Student: Which surface does this nanobody cover on its target, a stress-response A/B barrel domain-containing protein from Agaricomycetes?

The target is: MSTTSADPAISRFLGFKFKEGTTDEQKANAVKGLFKLYEDLARYVNQGPVGGKSLAQGPSRRFDYMFTVEFKNAAARDAFSASPEHEGGKTRLAPIVEDVLAYDYVKEEYGF

The starting binder is: EVQLVESGGGLVQAGGSLRLSCVASGITLSNNTLAWYRQPPGNERDWVATIAKDELFYADSVKGRFTVSRDNAKNTLYLQMNSLEPEDTATYYCWDQNDKIWGQGTLVTVSS

Predicted structure:
């Protein structure tokens, strides 16, 4: 049986798909901006972003870059997402981003 | 109309105290993630404190001196500022992260 704290840290799996025609320089700058955003909001974050360019191939829906992040707890995750800094980040990325994947979860220990 | 109105700013000597208020109208602040930011003269806006559900977050520069709180009955966010320093001189703004609105600001001047 898994054990969790009363106010557990929140993990996030994050993926970005860039619009067709986005240059390698634009993608690199977007990734730099993501890291800067998490630096600016480090008050809410335990770890990350950790990740990189996707190795995925084939015809399925595919994200170009993928990262993991850990927030201090649900309140910190919510404060991060609603911050003025985060809104600025979304506005800067909107012109070149086609899709964003963000799934949040609590890490569980399965004991096996 | 949705508004946030800050008050309680003024001129105070170093070592003194002030309590800032941010009163909301047209929205309810209960359960919202709320924050105080400040903008020193000629500088960018800096984060000061956040209240998110049961969690309080403070910038290192104000930790131990400032306290953020909320009175749901009065629909008001507070910032109690103690042991004020000249470096705390700034216009203080409240931010409602859930509704993404700013107040008008209240000026705090701390003289030596």
């Amino acid at each position: 049986m898994s054990t969790t704290s009363a106010d557990p840290a929140i993990s996030r799996f994050l993926g970005f798909k860039f619009k067709e025609g986005t240059t390698d320089e634009q993608k690199a700058n977007a990734v730099k901006g993501l890291f800067k955003l998490y630096e600016d909001l480090a008050r809410y974050v335990n770890q990350g972003p950790v990740g990189g360019k996707s190795l995925a191939q084939g015809p399925s829906r595919r994200f170009d870059y993928m990262f993991t992040v850990e927030f201090k707890n649900a309140a910190a995750r919510d404060a991060f997402s609603a911050s003025p800094e985060h809104e600025g980040g979304k506005t800067r990325l909107a012109p070149i981003v086609e899709d964003v994947l963000a799934y949040d979860y609590v890490k569980e220990e399965y004991g096996f | 109309e949705v508004q946030l109105v800050e008050s309680g700013g003024g001129l105070v000597q170093a070592g003194g105290s002030l309590r800032l208020s941010c009163v909301a109208s047209g929205i309810t602040l209960s359960n919202n993630t709320l924050a105080w930011y400040r903008q020193p003269p000629g500088n960018e806006r800096d984060w000061v404190a956040t209240i998110a559900k049961d969690e309080l977050f403070y910038a290192d520069s104000v930790k131990g001196r400032f306290t953020v709180s909320r009175d749901n009955a009065k629909n008001t966010l507070y910032l109690q500022m103690n042991s004020l320093e000249p470096e705390d001189t700034a216009t203080y703004y409240c931010w409602d992260q859930n509704d993404k609105i700013w107040g008008q600001g209240t000026l705090v001047t701390v003289s030596s």

Tutor: A mostly helical patch, with the alanines A75, A76, A79 and A82 among R43, Y44, D78, P84, E85 and E87. Numbering is sequential along each chain, not by an antibody scheme. The structures are computed, so every binding effect is a prediction rather than a measurement.

Student: We compare each mutant with the working design, the best so far. What does Q97E do to the binder?

Tutor: It is predicted to be very harmful. Q97, in CDR3, rests against the target's A82, and with glutamate the binder has no reliable placement. The shape hardly changes, so negative charge on this acid-rich surface is the likely problem.

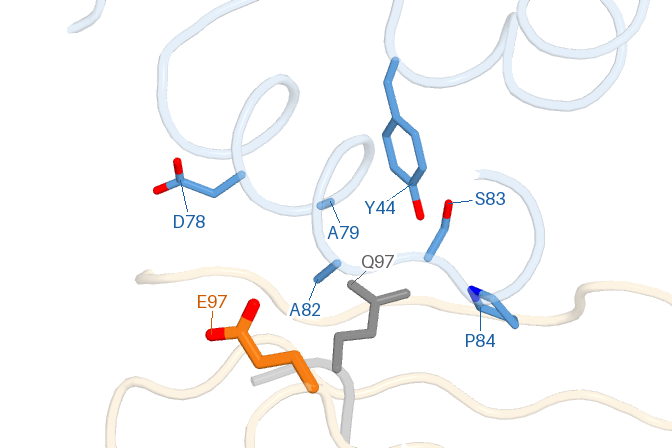
Q97E near the target's A82, with the old side chain gray, the new one orange and target residues blue. The close-ups each come from a single predicted structure, whose polar contacts are dashed; the description keeps to bonds found in a majority of the models.

Student: What about T33Y, A52M and W95I together?

Tutor: This mutant is predicted to bind much more weakly. The binder's T33, A52 and W95 touch the target's A79, A75 and P84 respectively, and afterwards the complex is uncertain. Crowding the alanines or losing the ring against proline could each be responsible.

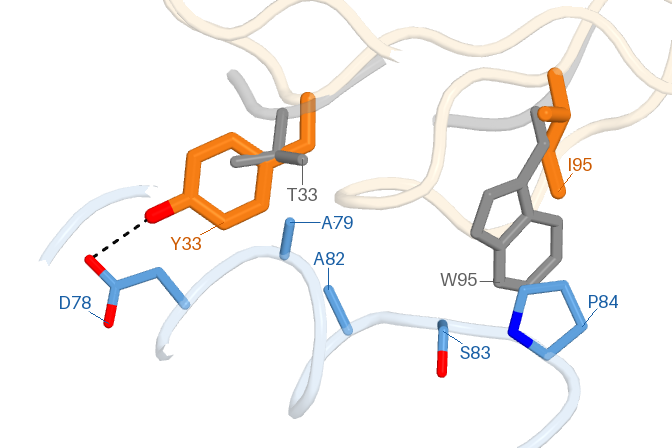
T33Y and W95I near the target's A79 and P84.

Student: And T50V?

Tutor: The prediction is much weaker binding, with no settled arrangement. T50, in CDR2, hydrogen-bonds to the target's Y44. Valine has nearly the same shape without the hydroxyl, which suggests that this bond matters.

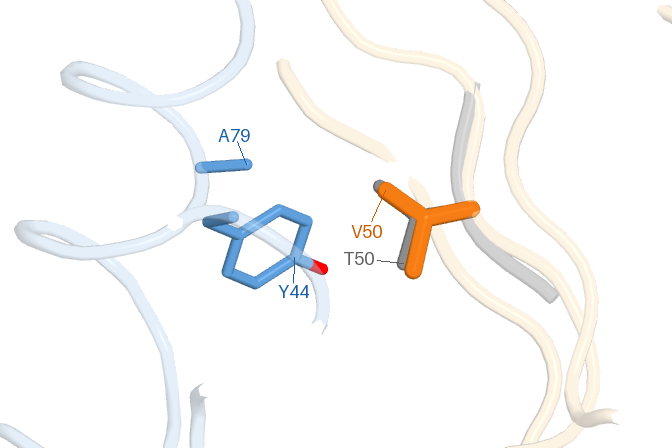
T50V laid onto the working design's pose, near the target's Y44 and A79.

Student: How do T50F, E55Q and F57W fare?

Tutor: Together they are predicted to be very harmful, leaving the pose in doubt. Originally T50 bonds to the target's Y44, E55 bonds to N73, and F57 lies against Y44 and A76. Losing the hydroxyl again may be enough, so the other mutations can't be judged.

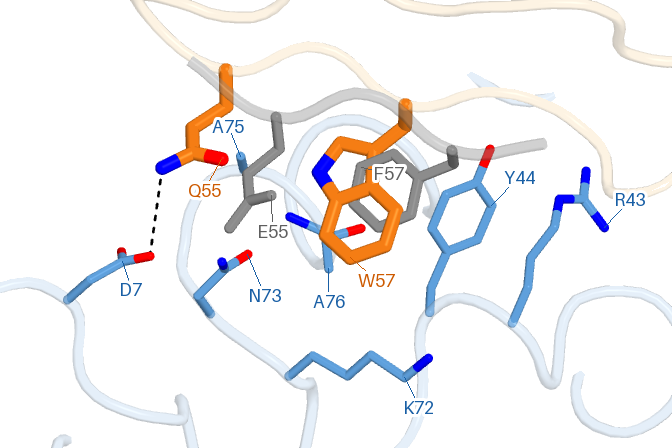
F57W and E55Q near the target's Y44, N73 and A76.

Student: T50R, F57Q and K100R?

Tutor: Much weaker binding is expected, and no clear complex emerges. Arginine at 100 could in principle keep the lysine's salt bridge to the target's E87, but both CDR2 residues that meet Y44 change at once.

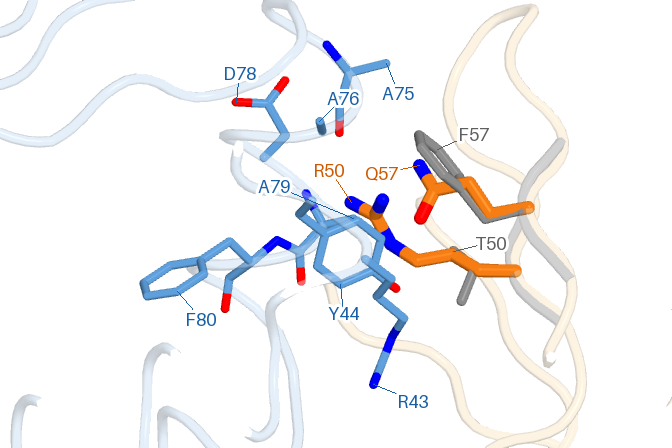
F57Q and T50R laid onto the working design's pose, near the target's R43, Y44 and A76.

Student: What happens with A52T?

Tutor: It is predicted to bind more weakly. Alanine sits against the target's A75, whereas threonine only grazes A75 and A79. A branched, polar side chain may fit less snugly here. The binder's K100 also loses its closeness to the target's like-charged K90, without rescuing the mutant.

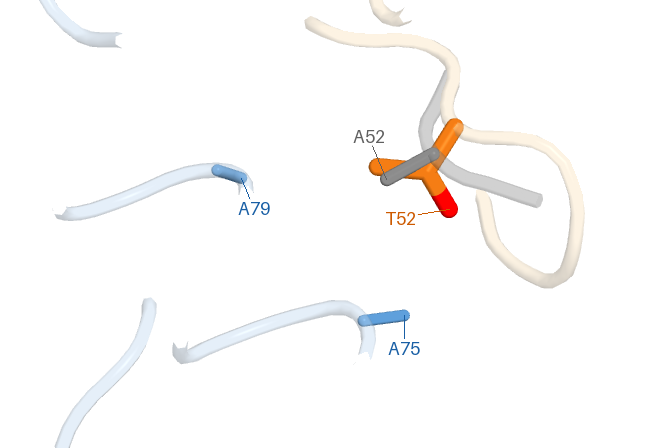
A52T near the target's A75 and A79.

Student: And F57N?

Tutor: That is predicted to do great harm, and the binder's position becomes unclear. Phenylalanine covers the target's Y44 and A76, and a small polar amide probably cannot replace that broad nonpolar face.

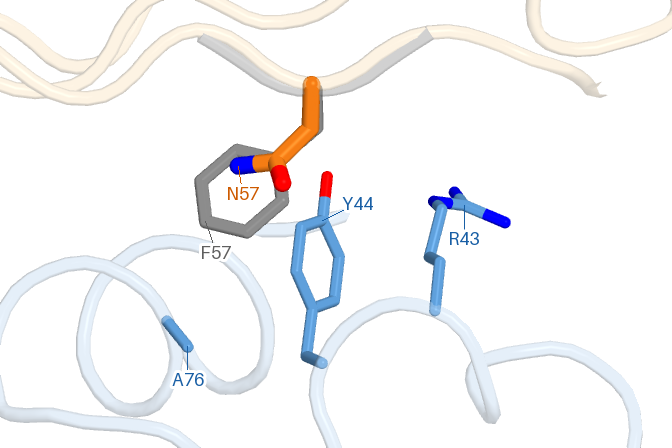
F57N laid onto the working design's pose, near the target's Y44 and A76.

Student: What does E55P do?

Tutor: Binding is predicted to be far weaker, without a dependable pose. E55, in CDR2, bonds to the target's N73 and touches A75, though it lies near the like-charged D7. Proline removes that repulsion, but it also removes the bonding group and may distort the loop.

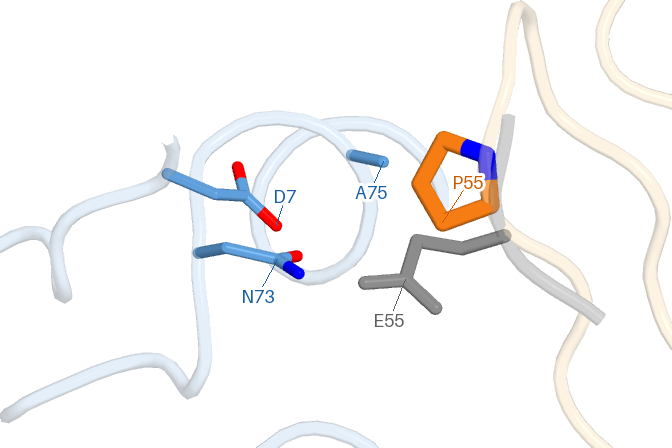
E55P near the target's D7, N73 and A75.

Student: Now S30R, T33E and Q97H?

Tutor: The set is predicted to be very harmful, and its interface is unresolved. S30, in CDR1, has no lasting target contact, while T33 and Q97 meet the target's A79 and A82. Glutamate at 33 might be repelled by the nearby D78, though nothing isolates it.

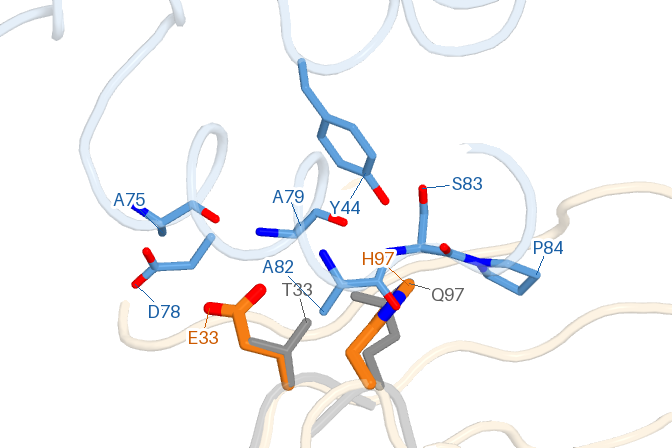
Q97H and T33E laid onto the working design's pose, near the target's D78, A79 and A82.

Student: T33N, K53E and F57Y?

Tutor: These are predicted to weaken binding greatly, with no trustworthy fit. K53, in CDR2, forms a salt bridge with the target's D78, so reversing its charge is a plausible cause. The polar groups added at 33 and 57 could contribute.

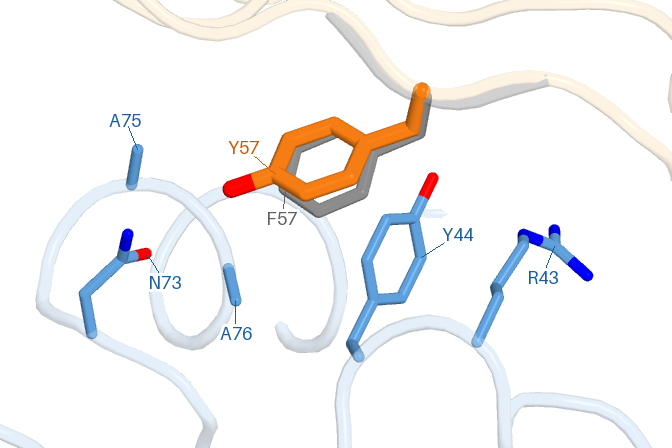
F57Y laid onto the working design's pose, near the target's Y44 and A76.

Student: And K53D alone?

Tutor: It too is predicted to be very harmful, leaving the docking uncertain. A salt bridge to the target's D78 would become two acids facing each other. This mutant cannot separate the lost attraction from the added repulsion.

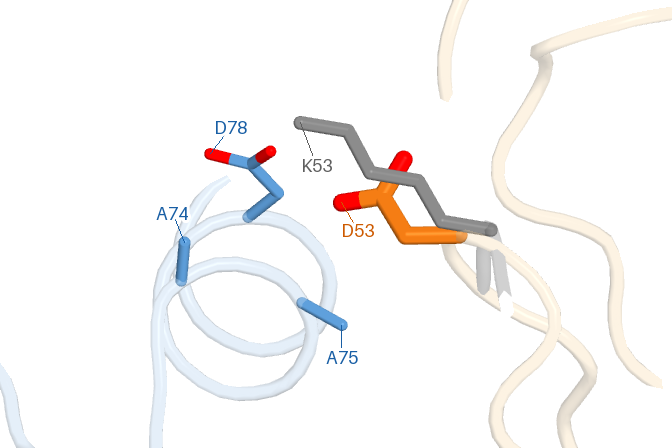
K53D laid onto the working design's pose, near the target's A75 and D78.

Student: What of T33Q, E55R and F57S?

Tutor: The mutant is predicted to bind far more weakly and finds no definite position. The original residues meet the target's A79, N73 and Y44, among others. Losing the ring at 57 could suffice, given F57N.

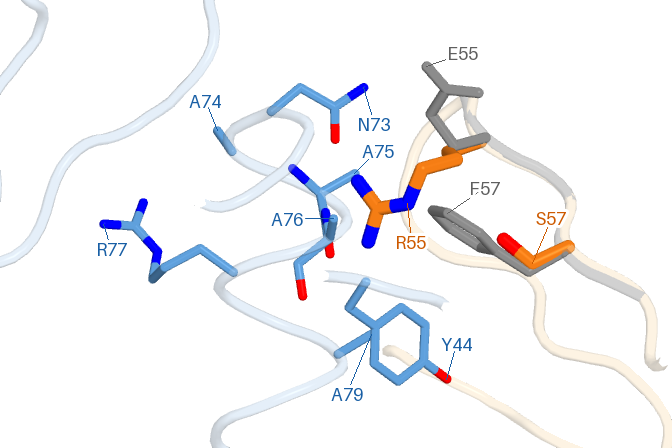
E55R and F57S laid onto the working design's pose, near the target's Y44, N73 and A76.

Student: T33Y, A52G and F57N?

Tutor: Great harm is predicted, again without a credible complex. F57N already does that alone, so we learn little about tyrosine facing the target's A79 or glycine facing A75.

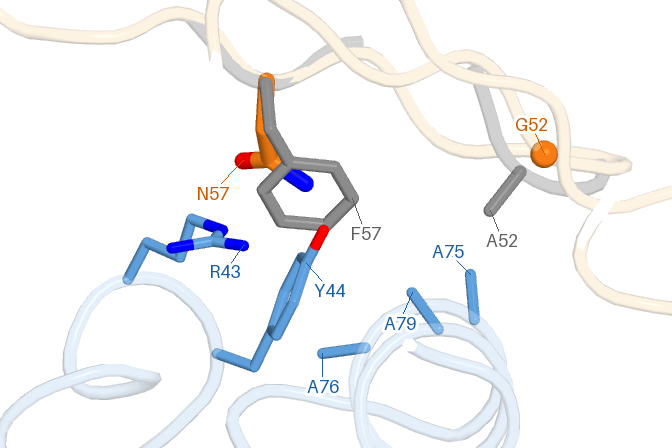
F57N and A52G laid onto the working design's pose, near the target's Y44, A75 and A76.

Student: How about A52N?

Tutor: It is predicted to bind much more weakly. The alanine's contact with the target's A75 gives way to an undetermined interface. As with threonine, the spot seems to disfavor a larger, polar side chain.

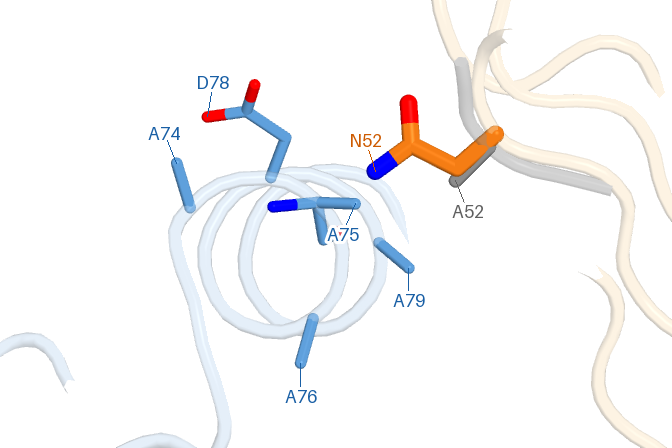
A52N laid onto the working design's pose, near the target's A75 and A79.

Student: And T33I?

Tutor: This is predicted to be helpful, and it becomes the working design. In CDR1, threonine touches only the target's A79, while isoleucine reaches D78, A79 and A82. Trading a hydroxyl for hydrocarbon probably covers the alanine-rich helix better.

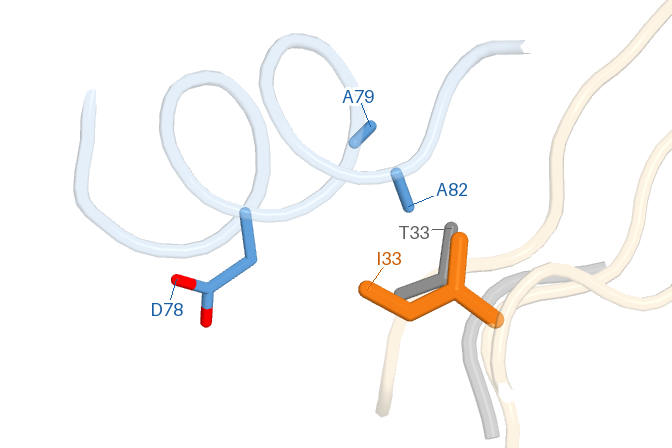
T33I near the target's D78, A79 and A82.

Student: From there, I33P, Q97S and N98K?

Tutor: The mutant is predicted to bind much more tightly, and all three mutations carry forward. Proline keeps isoleucine's contacts, serine still touches the target's A82, and position 98 in CDR3 makes no consistent contact before or after. The contacts don't explain the gain, and no single mutation can take the credit.

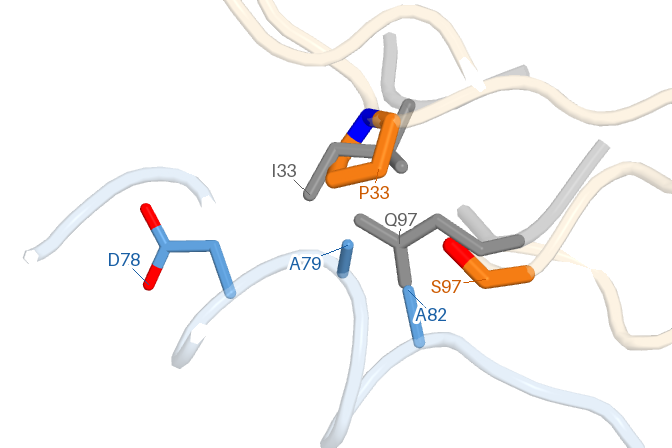
I33P and Q97S near the target's D78, A79 and A82.

Student: What about P33L, A52P and F57L?

Tutor: They are predicted to be very harmful, so the working design stays. On the target, position 33 loses D78, position 52 loses A75, and position 57 keeps Y44 but loses A76. The binder's E55 also leaves A75 and D7. All the new residues are nonpolar, which suggests that shape matters as well as hydrophobicity.

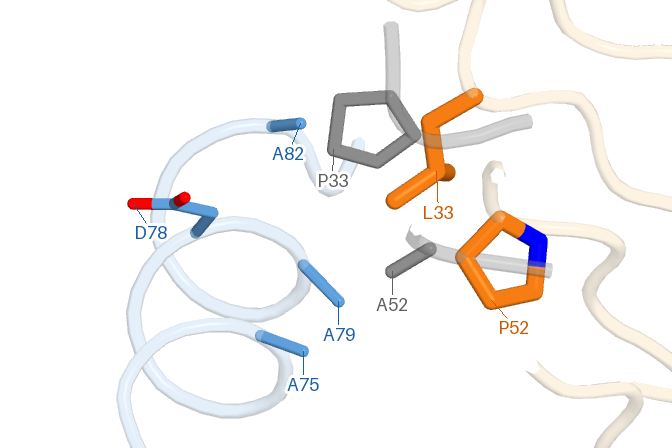
P33L and A52P near the target's A75, D78, A79 and A82.

Student: And P33V, K53N and S97G?

Tutor: Tighter binding is predicted, making this the working design. Valine keeps the target's D78, A79 and A82, while glycine only brushes A82. Asparagine replaces the salt bridge with a hydrogen bond to D78 and also touches A75. The binder's A52 gains A79, and W95 gains E87. The credit can't be divided, but position 53 apparently need not be positive.

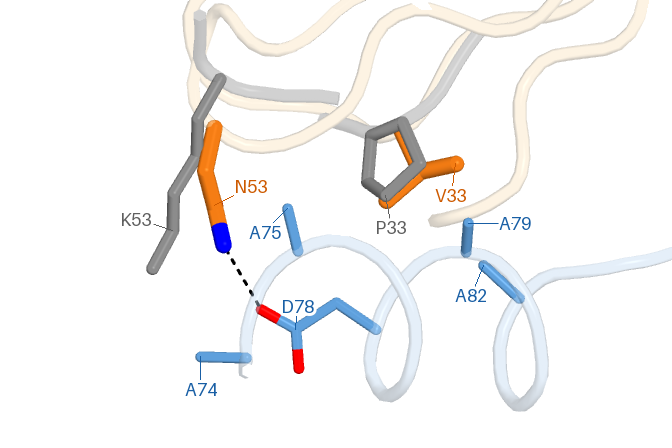
P33V and K53N near the target's A75, D78, A79 and A82.

Student: Which design is best overall?

Tutor: That one, which carries T33V, K53N, Q97G and N98K relative to the start. It is predicted to bind much more tightly than the starting binder, with a confidently modeled interface.

Its sequence is: EVQLVESGGGLVQAGGSLRLSCVASGITLSNNVLAWYRQPPGNERDWVATIANDELFYADSVKGRFTVSRDNAKNTLYLQMNSLEPEDTATYYCWDGKDKIWGQGTLVTVSS

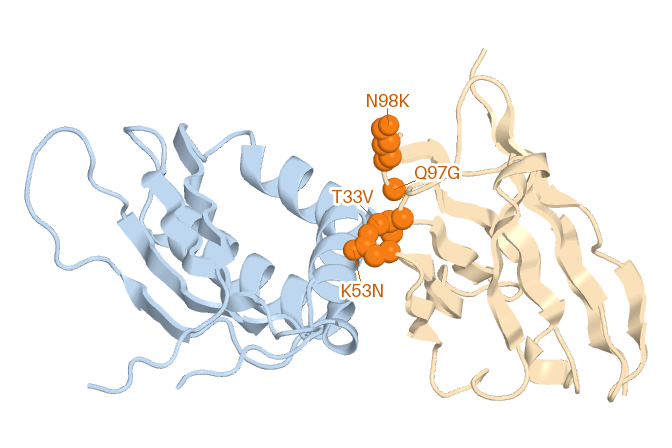
The whole final complex, with the target pale blue, the binder pale orange and side chains that differ from the start as orange spheres.

Student: So what does this target want from a binder?

Tutor: The predictions favor close nonpolar contact with its alanines: valine, proline or isoleucine at binder position 33, alanine at 52, and phenylalanine at 57, which also covers the target's Y44. Around these they favor polar partners: T50 for the target's Y44, E55 for N73, and asparagine or lysine at 53 for D78. Serine or glycine at 97 appears in the best designs, though only alongside other mutations.

The binder's W95 and W102 flank the target's P84, Y37 and W47 meet R43, and K100 pairs with E87, but none is tested alone. The predictions argue against acids at 53 or 97, larger polar residues at 52, proline at 55, and losing the hydroxyl at 50 or the ring at 57.